Client: The target is an HPt domain-containing protein from Candidatus Marinimicrobia: MTEDYLNDPEFIIIRREYLDDLRAKAPENLASAQAGNFEPVRTFGHNLKGNGTSFGFQRISELGADIEKAAIEGAQDILLDRLPKLIEFLGEVTL

The starting antibody Fv is: VH: EVQLVESGGGLVQPGGSLRLSCAASEFSISSVSMSWVRQAPGKGLEWVSVIKIGSIISYADSVKGRFTISRDNSKNTLYLQMNSLRAEDTGVYYCARFNAFYFLYWGQGTLVTVSS VL: DIQMTQSPSSLSASVGDRVTITCQASQDLGKYLNWYQQKPGKAPKLLIFDTKNLQTGVPSRFSASGSGTDFTFTISSLQPEDIATYYCHQDYYSPPTFGQGTRLEIK

The two are predicted to dock like this:
Amino acid sequence: MTEDYLNDPEFIIIRREYLDDLRAKAPENLASAQAGNFEPVRTFGHNLKGNGTSFGFQRISELGADIEKAAIEGAQDILLDRLPKLIEFLGEVTL
Amino acid sequence: EVQLVESGGGLVQPGGSLRLSCAASEFSISSVSMSWVRQAPGKGLEWVSVIKIGSIISYADSVKGRFTISRDNSKNTLYLQMNSLRAEDTGVYYCARFNAFYFLYWGQGTLVTVSS
Amino acid sequence: DIQMTQSPSSLSASVGDRVTITCQASQDLGKYLNWYQQKPGKAPKLLIFDTKNLQTGVPSRFSASGSGTDFTFTISSLQPEDIATYYCHQDYYSPPTFGQGTRLEIK
């Protein structure tokens, strides 16, 4: 697997759409975690874990794994640390 | 380029108050987590406080109840209100922009001296 | 809180020497340990993030390795401009913590 595939112009468009979707969803999931509603956050974390690396973002998959685990365990303090970190990463990554 | 400029340090007596400011440029202060980190003369770095995205706030135990972190998005400025100051609060105070797991951008610091 | 213990606390070396600093964490950090350089009178500067990744613009004589609780920072050939205090740092567990620092001087 080469990094050159990640830089194909057609795939860059798809990768931007992925990031934009997460940029919209991540603040909603932070609000859910603040309210103690962990079920949608678990699903969000699961999807991040599974998809991030495929789009070339290992950090997203790593954060997703932590978010999913914390949501399953009800570890709100971890969610309120990791979700801001995800949002920060999404704001800094550019394609 | 990203710049962070601290101000508001000075000499104050024990029990006094100061408000530190950190003016940010080239990014929106509301879109990131921001921290204060201090360094006593000749000593190491000590994290003081963070305000995260979602306005989630935490403090070091040594400053809880005495210091208040805040931000004004319209001025793109971070604040640290320091009350009931003690001699051990003496040091250089840096504001720092967080990048997930580390502090990538730092200001040059402002000196706070708490002395009789 | 995660304690971060650096060794040595200070050292003196000659230009061209290989310098090694260690950092031991009180809990498993995985790869999430960072290294900062602070020159006298200056703000800290990030050198290495996530154990071994050099920040943009950092000379290749700097490197690091490790995992879990044991981490190593190396300058392969010490230069005069490397006089500084070096800190390890973590923010994987709250609150963020720094090592006590290692002061590096030139003989």
């Amino acid at each position: 697997m080469t990094e050159d595939y990640l830089n194909d112009p057609e795939f860059i468009i798809i990768r931007r759409e992925y990031l934009d979707d997460l940029r919209a969803k991540a603040p909603e999931n932070l609000a859910s975690a603040q309210a103690g509603n962990f079920e949608p956050v678990r699903t969000f974390g699961h999807n991040l874990k599974g998809n991030g690396t495929s789009f070339g973002f290992q950090r997203i998959s790593e954060l997703g794994a932590d978010i999913e685990k914390a949501a399953i365990e009800g570890a709100q303090d971890i969610l309120l640390d990791r979700l801001p970190k995800l949002i920060e990463f999404l704001g800094e990554v550019t394609l | 380029e990203v710049q962070l400029v601290e101000s508001g340090g000075g000499l104050v007596q024990p029990g006094g108050s100061l408000r530190l400011s950190c003016a940010a440029s080239e990014f929106s202060i509301s879109s990131v987590s921001m921290s204060w980190v201090r360094q006593a003369p000749g000593k190491g770095l000590e994290w003081v406080s963070v305000i995260k995205i979602g306005s989630i706030i935490s403090y070091a135990d040594s400053v809880k109840g005495r210091f208040t972190i805040s931000r004004d998005n319209s001025k793109n400025t971070l604040y640290l209100q320091m009350n009931s100051l003690r001699a051990e609060d003496t040091g250089v105070y840096y504001c720092a922009r967080f990048n997930a797991f580390y502090f990538l951008y730092w200001g040059q610091g402002t000196l706070v001296t708490v002395s009789s | 809180d995660i304690q971060m213990t650096q060794s040595p606390s200070s050292l003196s070396a000659s230009v061209g020497d290989r310098v090694t600093i260690t950092c031991q964490a009180s809990q498993d950090l995985g790869k999430y340990l960072n290294w900062y350089q602070q020159k006298p009178g200056k703000a800290p500067k990030l050198l290495i993030f996530d154990t071994k990744n050099l920040q943009t613009g950092v000379p290749s004589r700097f490197s690091a390795s490790g995992s879990g609780t044991d981490f190593t920072f190396t300058i392969s050939s010490l230069q005069p401009e490397d006089i500084a205090t070096y800190y390890c740092h973590q923010d994987y567990y709250s609150p963020p913590t720094f090592g006590q620092g290692t002061r590096l001087e030139i003989k």

Where does it sit?

Consultant: On a helical surface, with residues numbered sequentially along each chain. Heavy-chain CDR-H2 covers target L80, P84 and I87, while heavy-chain F101 rests against target R59, L63 and K85. Polar contacts surround these patches, reaching target E62, D81, E88 and E92, among others. All structures and effects on binding here are computed judgments of a modelled interface, not measurements.

Client: What does heavy-chain G54S do?

Consultant: It is predicted to bind far more weakly. In the parent, the best design so far, this CDR-H2 glycine makes a backbone hydrogen bond to target Q34. The variant has no reliable pose. Glycine allows tight spacing and backbone angles that serine may not manage.

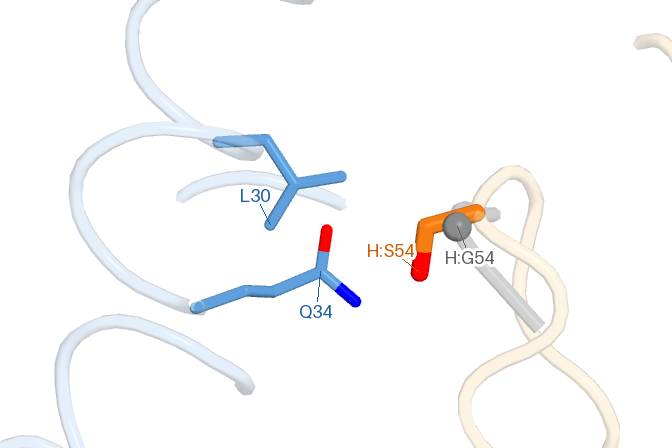
Heavy-chain G54S overlaid on the parent's pose near target L30 and Q34, with the old residue gray, the new orange and the target blue. Dashes in these pictures mark polar contacts in a single prediction; the discussion ignores those that don't recur across predictions.

Client: And heavy-chain K52Y+R97H?

Consultant: This scores far below the parent. K52 in CDR-H2 forms a salt bridge with target D81 and lies against P84, while R97 in CDR-H3 pairs with target E92. No dependable pose remains. Losing two positive charges that face acids is a plausible cause, though their shares cannot be separated.

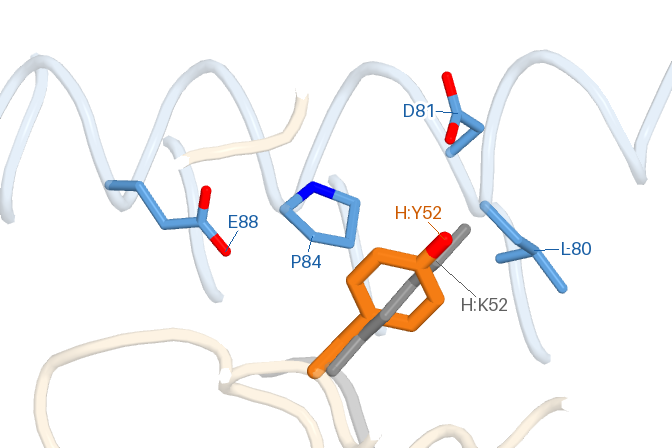
Heavy-chain K52Y overlaid on the parent's pose, with target L80, D81, P84 and E88.

Client: What about heavy-chain A100D, in CDR-H3?

Consultant: Predicted binding is much weaker. The alanine's backbone hydrogen-bonds to target E88, whereas aspartate only presses against that residue. Placing one carboxylate beside another probably adds repulsion to the loss of the bond.

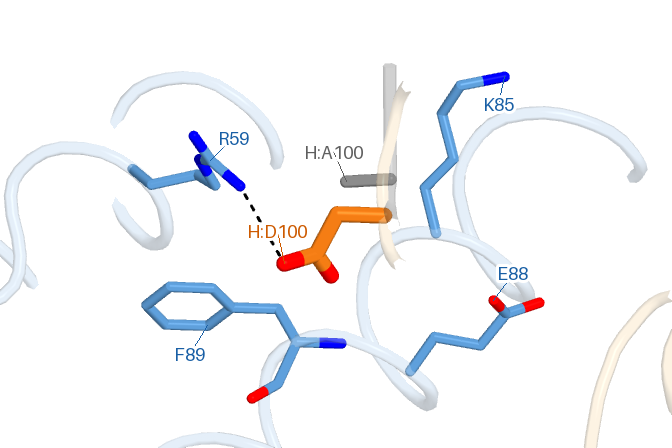
Heavy-chain A100D among target R59, K85, E88 and F89.

Client: How does heavy-chain K52V+I56Q fare?

Consultant: It falls far below the parent. Valine cannot reproduce the lysine's salt bridge to target D81, and polar glutamine replaces an isoleucine that packs against target L80. The placement becomes uncertain, and either CDR-H2 replacement could be responsible.

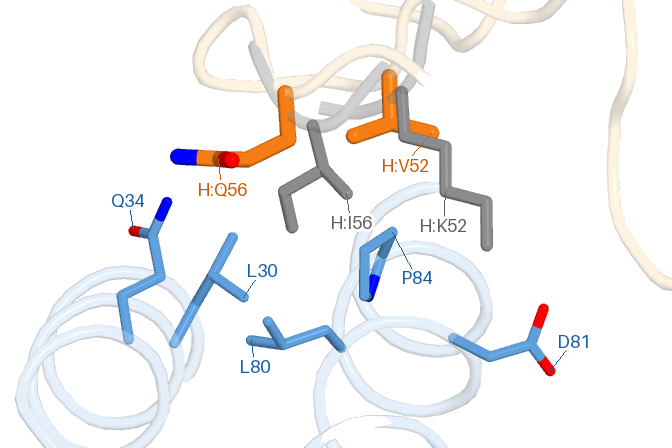
Heavy-chain K52V+I56Q overlaid on the parent's pose, with target L30, Q34, L80, D81 and P84.

Client: Suppose heavy-chain K52Y is paired with light-chain Y92I.

Consultant: The pair is predicted to bind much more weakly. Y92 in CDR-L3 hydrogen-bonds to target D66, lies along target R82 and bonds to it through the backbone. Isoleucine has neither ring nor hydroxyl, and no convincing pose emerges. The lysine facing target D81 is again missing, which suggests it matters, but it is never replaced alone.

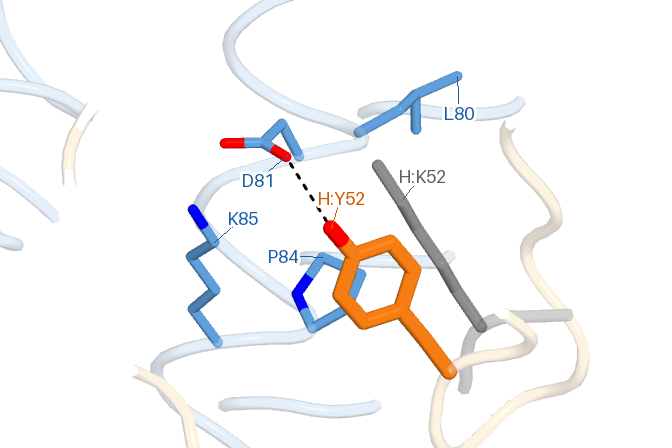
Heavy-chain K52Y beside target L80, D81, P84 and K85.

Client: And heavy-chain I56R+F98V?

Consultant: That also scores far lower. I56 covers target L80, while F98 in CDR-H3 only grazes target E88. The variant finds no trustworthy pose. A long, charged arginine seems ill suited to a leucine surface, although the valine may contribute.

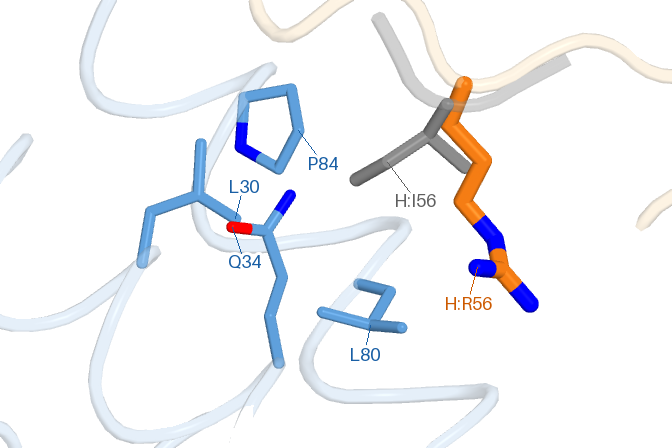
Heavy-chain I56R near target L30, Q34, L80 and P84.

Client: What happens with light-chain Y93G?

Consultant: It is predicted to bind more tightly, and becomes the parent. Neither residue at this CDR-L3 position makes steady contact with the target, but heavy-chain A100 gains a backbone hydrogen bond to target K85. Glycine may let the loops settle differently, so the benefit looks indirect.

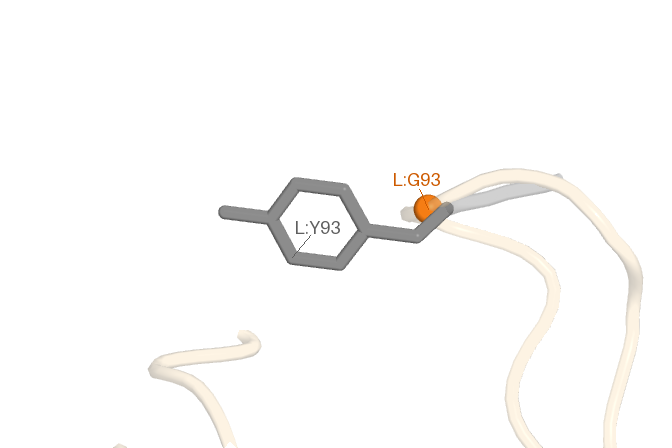
Light-chain Y93G, with no target residue close enough to draw.

Client: With that in place, what of light-chain K31N?

Consultant: It scores below the parent. The CDR-L1 lysine forms a salt bridge with target E62, and the shorter, neutral asparagine makes no lasting contact. Light-chain Y32 shifts from target E62 to D66 and R82. Heavy-chain I53 loses target P84, and heavy-chain A100 trades its hydrogen bond to target E88 for simple packing. The charge pair apparently helps align the wider interface.

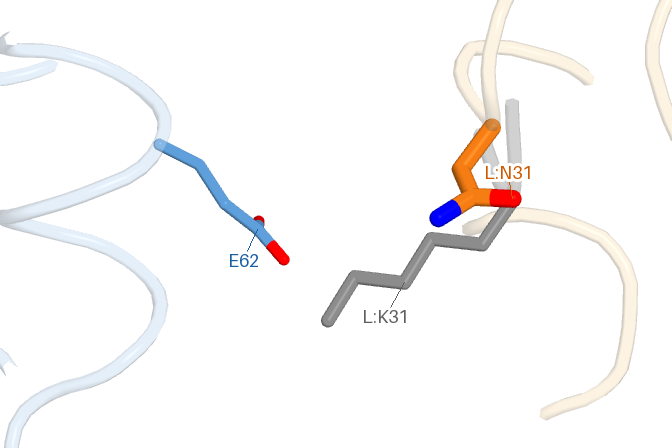
Light-chain K31N beside target E62.

Client: How about heavy-chain S33V, in CDR-H1?

Consultant: Modelled binding is far weaker. Serine hydrogen-bonds to target E88, and the valine variant has no reliable pose. Valine probably crowds the carboxylate with a branched, nonpolar group while offering no hydroxyl.

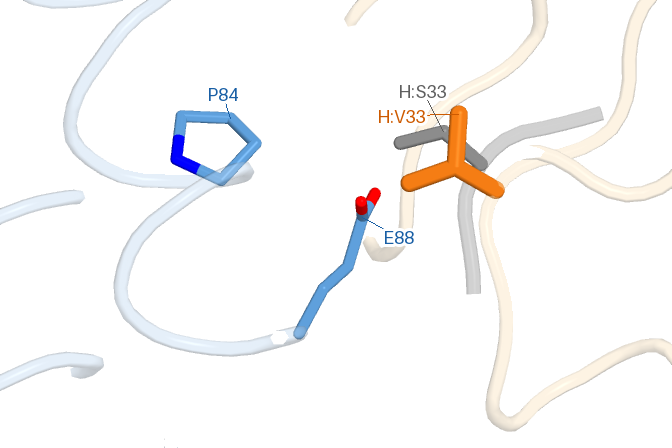
Heavy-chain S33V overlaid on the parent's pose, with target P84 and E88.

Client: And heavy-chain S33G?

Consultant: It scores below the parent, though less severely than valine. Glycine keeps no steady contact with target E88. Heavy-chain K52, I53 and R97 lose their respective contacts with target P84, E88 and E92, while heavy-chain A100 picks up target P84 and light-chain Y32 picks up target K85. Since glycine cannot crowd anything, the hydroxyl itself appears valuable.

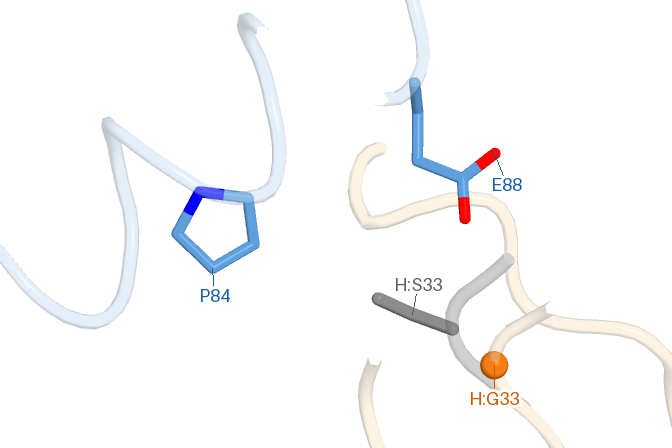
Heavy-chain S33G near target P84 and E88.

Client: What does heavy-chain F98N do?

Consultant: It is predicted to bind more tightly and is carried forward alongside light-chain Y93G. Asparagine merely brushes target E88, as phenylalanine does, and heavy-chain A100 actually loses its bond to target K85. The contacts do not explain this gain.

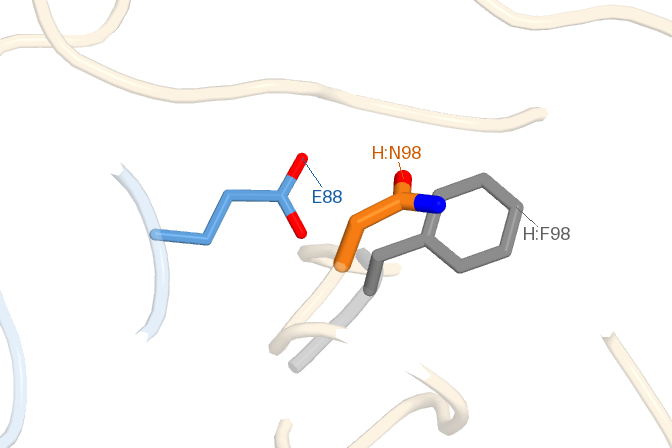
Heavy-chain F98N near target E88.

Client: And heavy-chain I56S?

Consultant: This lands far below the parent. Isoleucine packs against target L80, which the small, polar serine hardly reaches. Here the replacement stands alone, supporting the idea that this spot needs nonpolar bulk, and agreeing with the glutamine and arginine variants.

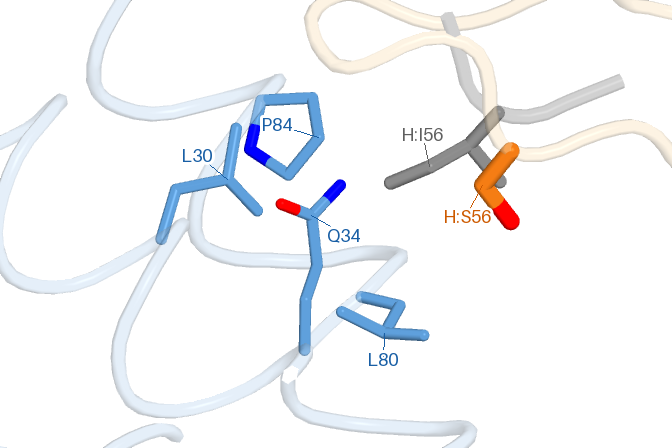
Heavy-chain I56S with target L30, Q34, L80 and P84.

Client: What about heavy-chain S33K+S94R, with the second replacement on the light chain?

Consultant: It is predicted to bind far more weakly. In the parent, heavy-chain S33 hydrogen-bonds to target E88 and light-chain S94 skims target D81. The variant adopts a different pose, with both new side chains forming salt bridges to target E73. They may be too long for the original site, but neither is tested alone.

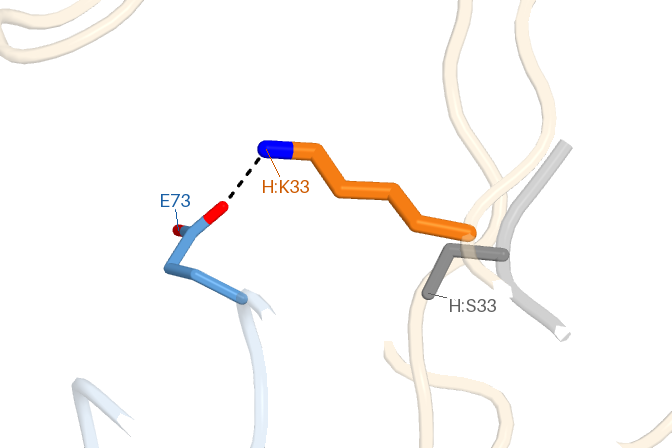
Heavy-chain S33K near target E73, with the parent overlaid on the new pose.

Client: How does heavy-chain M34I+N98L fare?

Consultant: It scores above the parent and takes its place. Position 34 in CDR-H1 has no steady target contact either way, and leucine, like asparagine, only grazes target E88. Heavy-chain A100 regains its backbone bond to target K85, while light-chain D91 loses its own. Better internal packing is possible, but neither replacement can be credited individually.

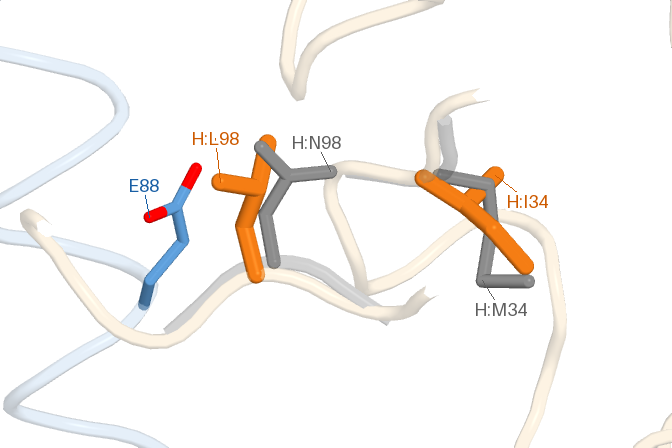
Heavy-chain M34I+N98L with target E88.

Client: And heavy-chain L98K?

Consultant: Predicted binding is about the same, so leucine stays. Lysine packs against target E88 and forms a salt bridge with it, but also approaches the positive target K85, so attraction and repulsion may cancel. The backbone bond to that target lysine passes from heavy-chain A100 back to light-chain D91.

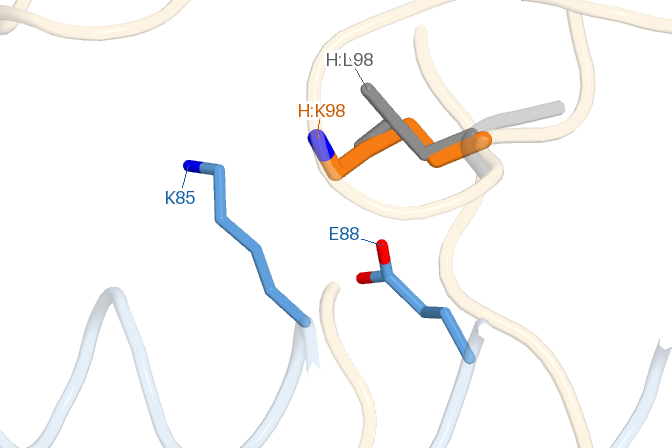
Heavy-chain L98K beside target K85 and E88.

Client: Which design comes out best overall?

Consultant: The one with heavy-chain M34I+F98L and light-chain Y93G. It scores far above the start and has a confidently predicted interface: VH: EVQLVESGGGLVQPGGSLRLSCAASEFSISSVSISWVRQAPGKGLEWVSVIKIGSIISYADSVKGRFTISRDNSKNTLYLQMNSLRAEDTGVYYCARLNAFYFLYWGQGTLVTVSS VL: DIQMTQSPSSLSASVGDRVTITCQASQDLGKYLNWYQQKPGKAPKLLIFDTKNLQTGVPSRFSASGSGTDFTFTISSLQPEDIATYYCHQDYGSPPTFGQGTRLEIK

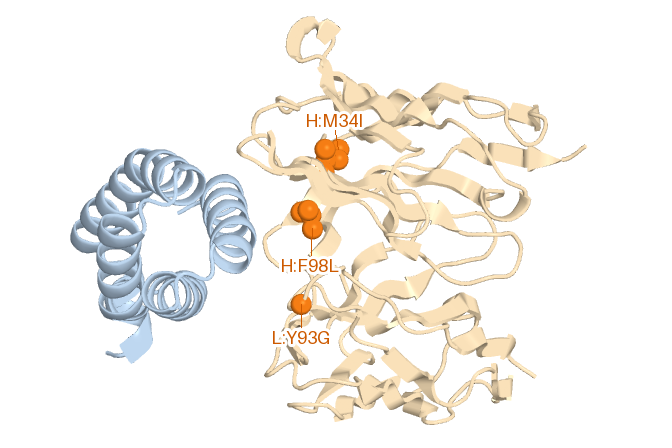
The final complex, with the target pale blue, the binder pale orange and side chains that differ from the start as orange spheres.

Client: So what does this target want from a binder?

Consultant: The predictions favor a small hydroxyl at heavy-chain 33 for target E88, glycine at heavy-chain 54 beside target Q34, and nonpolar bulk at heavy-chain 56 over target L80. They also favor alanine over aspartate at heavy-chain 100, and lysine at light-chain 31 for target E62.

Heavy-chain K52 and R97, facing target D81 and E92, and aromatic light-chain Y92 against target R82 look worth keeping, though that evidence comes from paired replacements. Heavy-chain I53 and F101 provide packing, and light-chain D50 and D91 pair with target R59 and K85, but these go untested.

The predicted gains arise at positions with little or no direct contact: light-chain 93 and heavy-chain 98, perhaps with heavy-chain 34. The predictions argue against putting an acid beside target E88, placing polar residues over target L80, or assuming that an extra salt bridge improves binding.